Engineer: What is the target, and where does the binder sit?

Analyst: It is a LuxR-family two-component transcriptional regulator from Desulfomicrobium, possibly just one domain. The site combines a largely nonpolar helical surface with neighbouring strands and loops. All structures and binding effects here are computed predictions, not measurements.

Engineer: The target sequence is MEKNNFLLVEDDHLLRMGLKSMIDMHDEYTCASDVATGREALRSFRQKPADIVLLDLLLPDMRGTEVLRKLRRIDKQVKIIVLTVCQNNEFLYETLEYGTNAYVLKSENPEEIFMAIKYALNDEIFISPKLTKNIVKDYIIATRQRKGLSSLQKLTAREIEVVKLIFDGRKSREIAEILAISIKTVDKHRSNILQKIGIHTFNELRHGGIYFLDILNQN

The starting design, a 68-residue minibinder, is MTREERLRQKVREKKRQLDEAEAELAAVGGDAGEHHRKKPKFLWALIRFTWAVQELKYYLKYLKPLEQ

Computed backbone of the complex, before any changes:
Amino acid sequence: MEKNNFLLVEDDHLLRMGLKSMIDMHDEYTCASDVATGREALRSFRQKPADIVLLDLLLPDMRGTEVLRKLRRIDKQVKIIVLTVCQNNEFLYETLEYGTNAYVLKSENPEEIFMAIKYALNDEIFISPKLTKNIVKDYIIATRQRKGLSSLQKLTAREIEVVKLIFDGRKSREIAEILAISIKTVDKHRSNILQKIGIHTFNELRHGGIYFLDILNQN
Amino acid sequence: MTREERLRQKVREKKRQLDEAEAELAAVGGDAGEHHRKKPKFLWALIRFTWAVQELKYYLKYLKPLEQ
């Protein structure tokens, strides 16, 4: 069996050398390239394509999710394994959308890296077990939002404008200025929206916010 | 529980995990020369320690703005 070669993308020099050494201990693997930045990763991959990329999302020069997206544009077959401290479900879903083969948390047993590699080489997706709980949580929230989205067809045009501005991060004063209405009217709209959707705070929409905004924009 | 309270709880948890990872690394590599540093047990302890440092830094990054 030919060795699978790796591109390792990790900013921390000590961790990068440790991971390189662990990979190279396996007869079936070789870490052909290791780099500290996203730009170096893209350059290195174009010059010497890898079979497997270990990719940290927190890089000094660019978003790791953007590196992932660009790598996937270059090569549809490469196995991309995200290895990161980021437990944010938004990053998880973004990387899955862009075509990651694995999402491994640095907060778990490091041996999970090699399980993720085996899964990826078999065209299976690996996600650190700790994030399974978060995925279930997000599914429950999205299910509640689908029920609330059924109610969104009952929102007035003004209420839809208010919801969109809330997702843009605008506070009641800013919304009032943008829509040329009183702050009291904005607060009444906010209260009516929460009641119609069946949620207690607009923070409950953060976990499904991208999905919710997509629905609102299609209206 | 507030977002700040959850973050502070996470920071305390990660500080404990860092202390544990540091102790593990010291126990494995304390007296060893450079040749010991190539053993799998030492490399895993090193990886766990660096991960714990990175994880603590990550949560501290989000906590500092809330202390203002």

Binder I47, on helix 2, touches target L15, G18, L19 and P110. Would you class I47→T as enhancing, neutral or detrimental?

Analyst: Detrimental, by prediction, so the start remains the incumbent. The mutant has no reliable placement. Threonine probably fills this nonpolar patch less well and brings an unsatisfied hydroxyl.

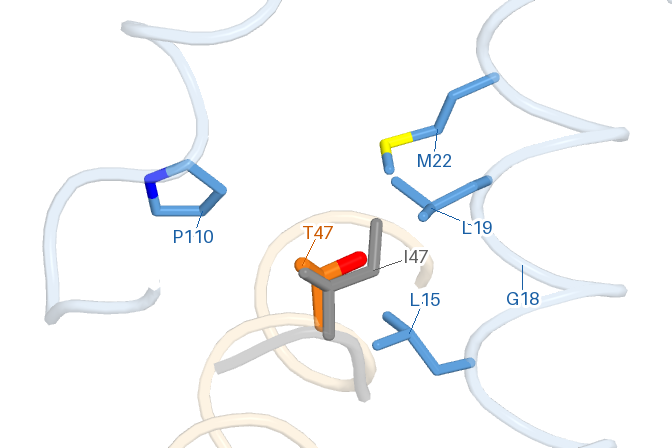
I47→T beside target L15, G18, L19, M22 and P110, with the old side chain gray, the new one orange and target residues blue. These views use one predicted model apiece and draw its polar contacts as dashes; the text counts only contacts that most of the models share.

Engineer: Binder W51 lies against target L15, L83, K106, P110 and I113. Is W51→D worth pursuing?

Analyst: No, predicted binding is far worse, with no dependable pose. Aspartate likely leaves the ring's space empty and puts charge among nonpolar groups.

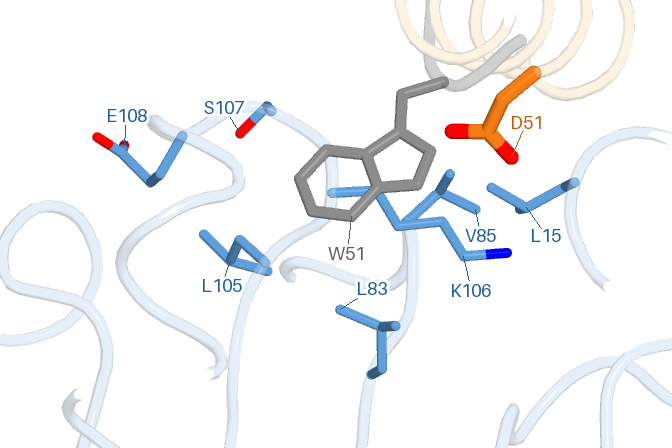
W51→D overlaid on the earlier pose, near target L15, L83 and K106.

Engineer: Besides W51 in that pocket, binder Y58 contacts target L58, V85 and C86. What is the effect of W51→E/Y58→D?

Analyst: Negative, and strongly so in the prediction. No convincing complex emerges. Both aromatic rings give way to acids, which presumably suit these nonpolar surfaces poorly, though their shares can't be separated.

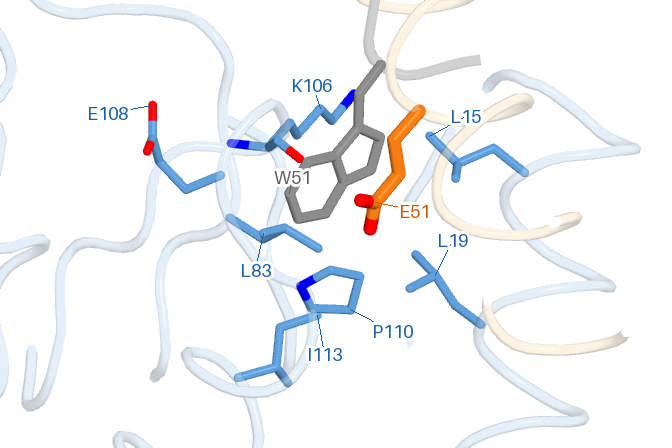
W51→E among target L15, L83, K106, P110 and I113.

Engineer: Binder L43 touches target S21, M22 and M25, while binder Q54 hydrogen-bonds to target E10 and K106. What would you expect from L43→I/Q54→Y?

Analyst: Expect much weaker binding, with the pose uncertain. Tyrosine may be too bulky for that polar spot, or isoleucine's branching may fit badly.

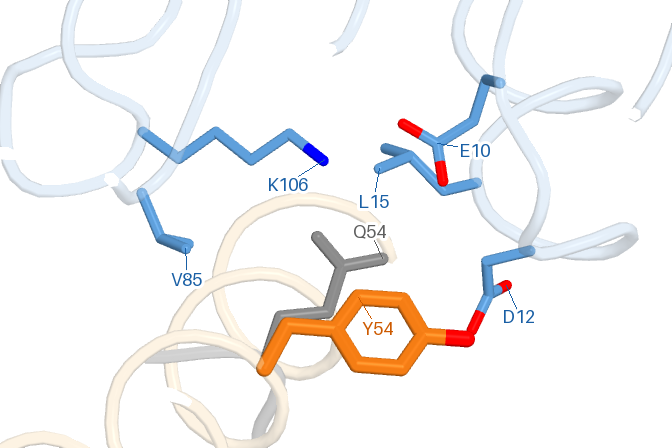
Q54→Y overlaid on the earlier pose, near target E10, D12 and K106.

Engineer: Binder W44 covers target M22, P110, E111 and F114, and binder E55 touches target S107. Does W44→M/E55→Q strengthen or weaken the complex?

Analyst: It strengthens the modelled complex and becomes the incumbent. M44 keeps target P110 and E111, while Q55 touches target V85 and hydrogen-bonds to the backbone of target K106. Binder R48 loses its salt bridge with target E111. The new hydrogen bond may outweigh the losses, but neither substitution earns credit alone.

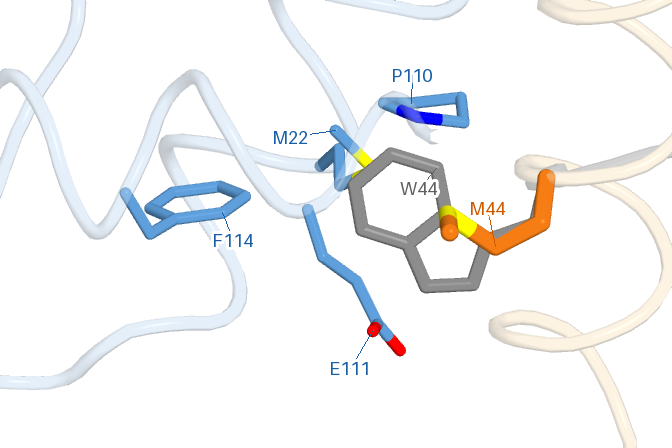
W44→M near target M22, P110, E111 and F114.

Engineer: Binder K14, on helix 1, only grazes target Q87. Binder I47 sits in its nonpolar patch, now including target M22. How would you classify K14→E/I47→L?

Analyst: Severely detrimental, as computed, with no trustworthy pose. Since K14 is peripheral, I suspect leucine's different shape, although the charge reversal could contribute.

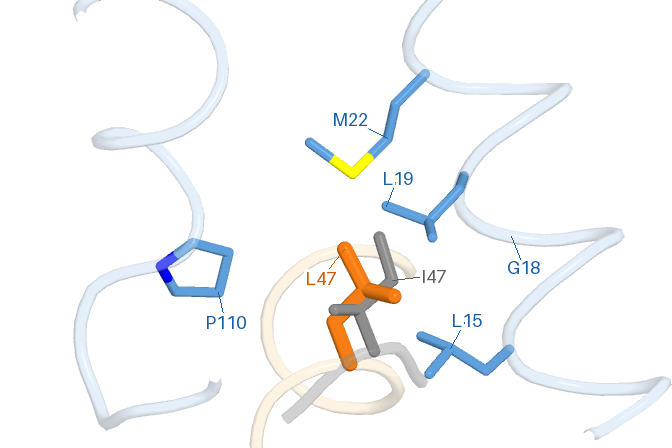
I47→L beside target L15, G18, L19, M22 and P110.

Engineer: Binder M44 touches target P110 and E111, and binder L46 touches target L14. Is M44→F/L46→Y worth taking further?

Analyst: No, it is predicted to bind worse. F44 also reaches target M22, and Y46 adds a hydrogen bond to the backbone of target L14. Those gains don't explain the decline; the rings may fit awkwardly.

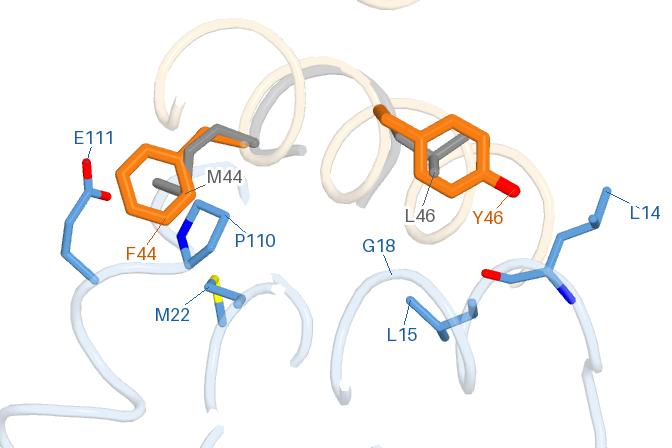
M44→F/L46→Y near target L14, M22, P110 and E111.

Engineer: Binder W51 now also meets target S107 and N109, while binder Q55 touches target V85 and bonds to the target K106 backbone. What is the effect of W51→Y/Q55→M?

Analyst: Sharply negative in the prediction, leaving no credible placement. Tyrosine may underfill the tryptophan's pocket, and methionine cannot donate glutamine's hydrogen bond. Either could be responsible.

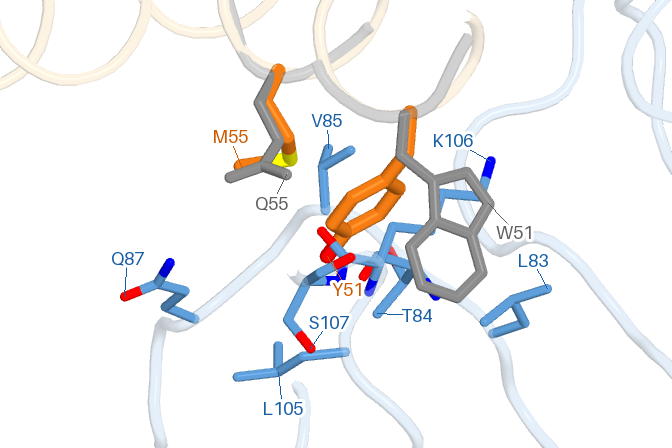
W51→Y/Q55→M overlaid on the earlier pose, near target L83, V85, K106 and S107.

Engineer: Binder K10 and E22, both on helix 1, have no consistent contact with the target. What should I expect from K10→V/E22→A?

Analyst: Expect much stronger binding. This mutant is the new incumbent. Neither new residue holds a contact either, so the interface offers no explanation. An effect on the binder's own fold or surface charge is possible.

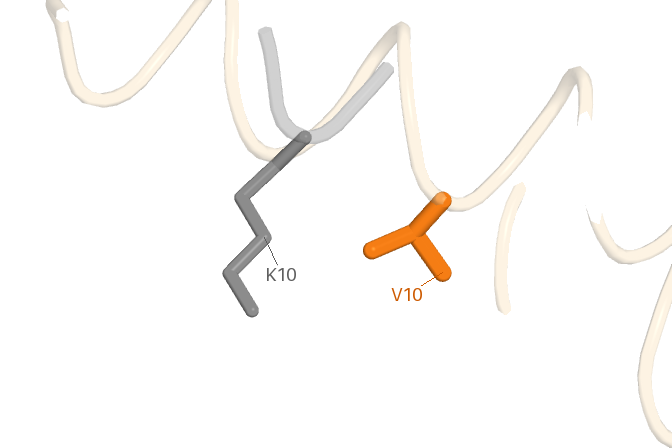
K10→V, with the old binder overlaid on the new pose and no target residue close enough to draw.

Engineer: Binder L43 rests against target S21 and M22. Binder R48 touches target P110 and hydrogen-bonds to the backbone of target E108. Does L43→P/R48→K strengthen or weaken the complex?

Analyst: It greatly weakens the predicted complex. P43 meets target G18, S21 and M25, and K48 keeps target P110 without the hydrogen bond. Binder Y58 loses target L58. New hydrogen bonds form elsewhere, but proline may distort the binding helix.

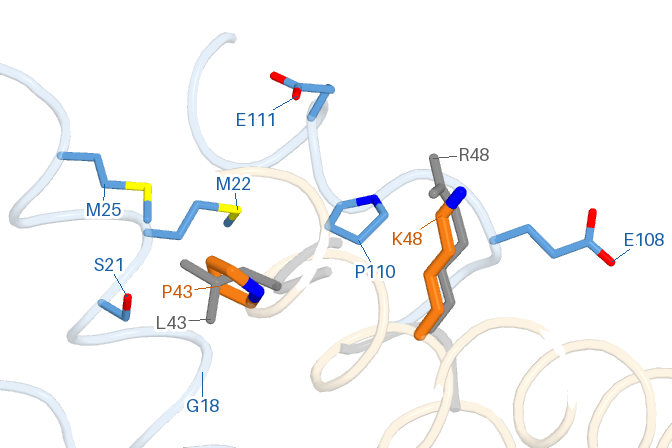
L43→P/R48→K near target S21, M22, M25, E108 and P110.

Engineer: With binder L43 still against target S21 and M22, and binder I47 in its patch, how does L43→M/I47→V classify?

Analyst: Highly detrimental, computationally. M43 retains only target S21. V47 keeps all of isoleucine's neighbours but, being a carbon smaller, may fill the space less snugly. Either change could matter.

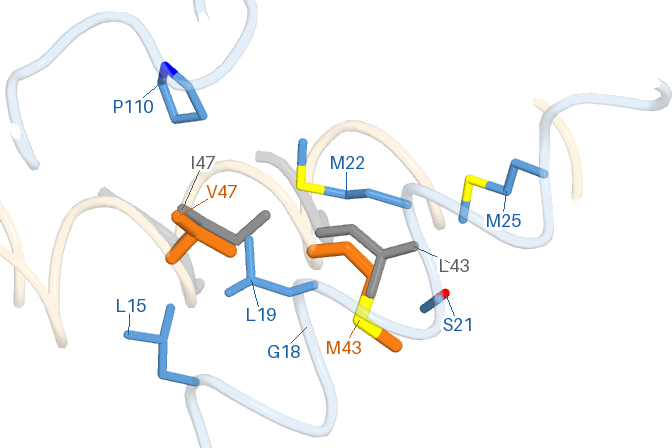
L43→M/I47→V near target L15, L19, S21, M22 and P110.

Engineer: Binder P40, on helix 2, touches target M25. Is P40→K worth pursuing?

Analyst: Yes, it is predicted to bind better and becomes the incumbent. K40 contacts target M22 as well as M25, and binder H36 now reaches target M25. Lysine's long hydrocarbon stem probably suits the methionines, and removing proline may steady the helix.

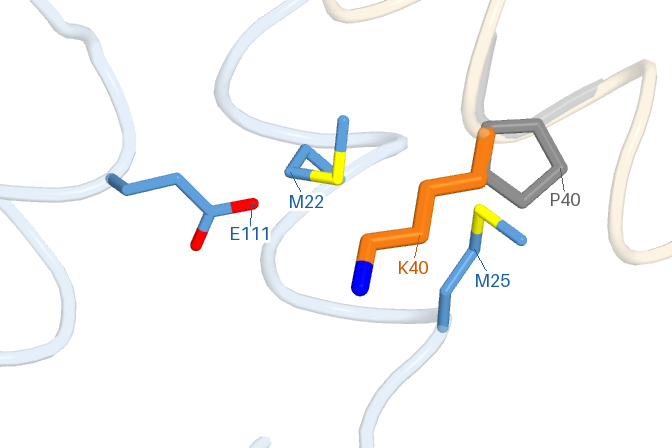
P40→K near target M22, M25 and E111.

Engineer: Binder L46 still touches target L14. What does L46→Y do alone?

Analyst: Negative, in the prediction. Y46 hydrogen-bonds to the backbone of target L14 and reaches target G18, but binder K40 loses target M22. The ring may nudge the helix out of its preferred seat, which would also fit the earlier Y46 mutant.

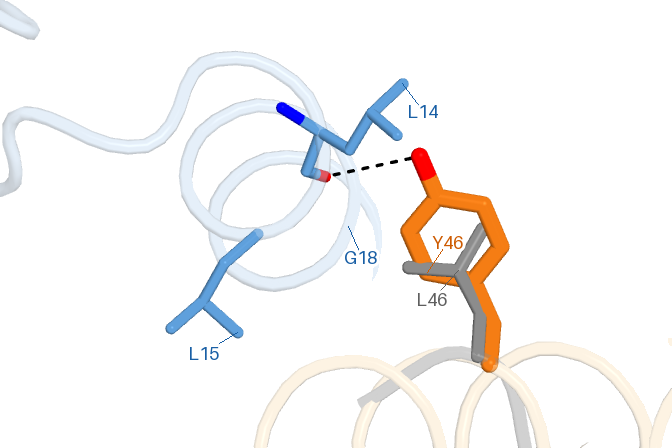
L46→Y beside target L14, L15 and G18.

Engineer: Binder L46 is against target L14, and binder Q54 bonds to target E10 and K106. What would you expect from L46→F/Q54→E?

Analyst: Expect weaker binding. F46 adds target G18, while binder T50 loses target L14. E54 forms a salt bridge with target K106 but sits near target E10, D12 and D56. Repulsion from those acids may outweigh the bridge, and the ring may cost something too.

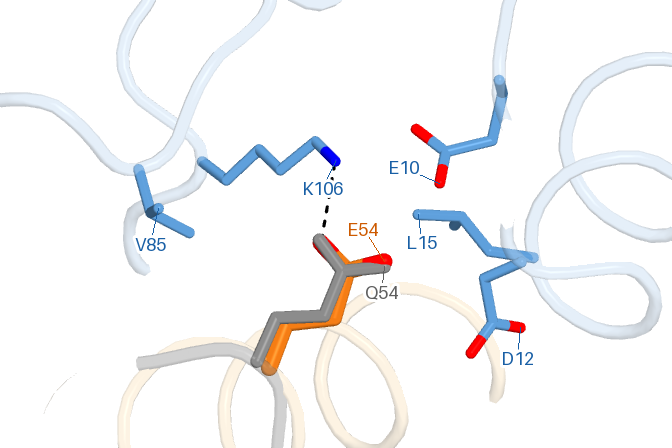
Q54→E among target E10, D12, L15, V85 and K106.

Engineer: Binder I47 touches target L15, G18, L19 and P110, and binder Q54 has those same hydrogen bonds. Does I47→F/Q54→S strengthen or weaken the complex?

Analyst: It weakens the modelled complex greatly, and the pose shifts. F47 loses target L15 and extends to target M22, I113 and F114. S54 touches target L15 but makes neither hydrogen bond. Phenylalanine probably displaces the helix, while serine seems too short for glutamine's partners.

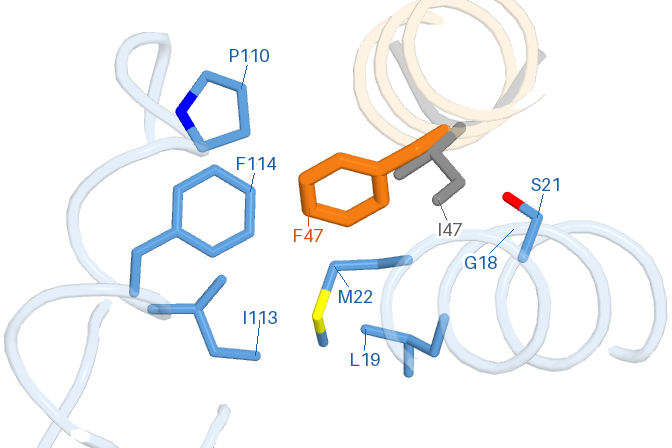
I47→F near target G18, L19, M22, P110, I113 and F114, with the old binder overlaid on the new pose.

Engineer: Binder K40 contacts target M22 and M25, and binder M44 contacts target M22, P110 and E111. How would you classify K40→P/M44→W?

Analyst: Strongly detrimental, by prediction. Both starting residues return. W44 regains target F114, but P40 loses target M22, binder H36 loses target M25, and binder W51 loses target N109. Proline already compared poorly with lysine alone; tryptophan's bulk may add to the cost.

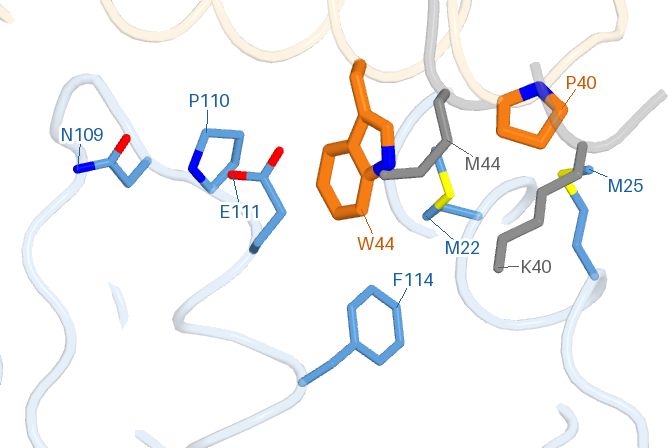
K40→P/M44→W near target M22, M25, P110, E111 and F114.

Engineer: Which design is best overall?

Analyst: The one carrying K10→V/E22→A/P40→K/W44→M/E55→Q. It has a confident modelled interface and is predicted to bind far better than the start. Its sequence is MTREERLRQVVREKKRQLDEAAAELAAVGGDAGEHHRKKKKFLMALIRFTWAVQQLKYYLKYLKPLEQ

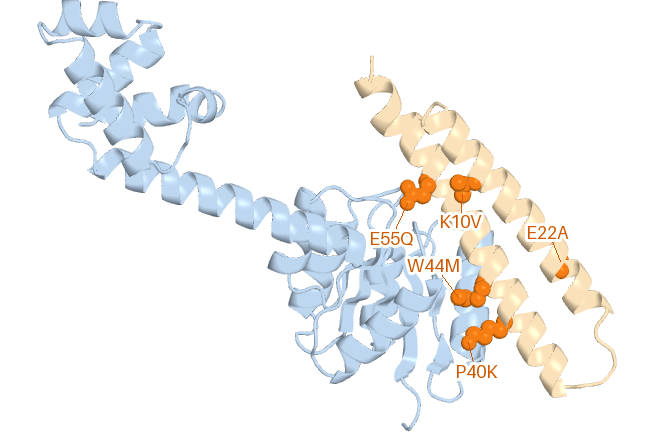
The final complex, with the target pale blue, the binder pale orange and side chains that differ from the start as orange spheres.

Engineer: So what does this target want from a binder?

Analyst: The predictions favor a helix with closely fitted nonpolar side chains. Binder I47 and W51 form the core, around target L15 and P110, and every mutant altering either fares worse. Binder L43 and L46 flank them, with Y58 against target L58, V85 and C86. Long, flexible K40 and M44 suit the area around target M22. Neutral glutamines at binder 54 and 55 supply hydrogen bonds, Q54 to target E10 and K106 and Q55 to the K106 backbone. Binder V10 and A22 help as a pair, for unclear reasons.

The predictions disfavor polar or charged replacements in the core, proline at binder 40 and probably 43, rings at 46 and, less certainly, 44, and probably an acid at 54. Several of these preferences rest on paired substitutions and remain tentative. Extra contacts alone are a poor guide to predicted binding.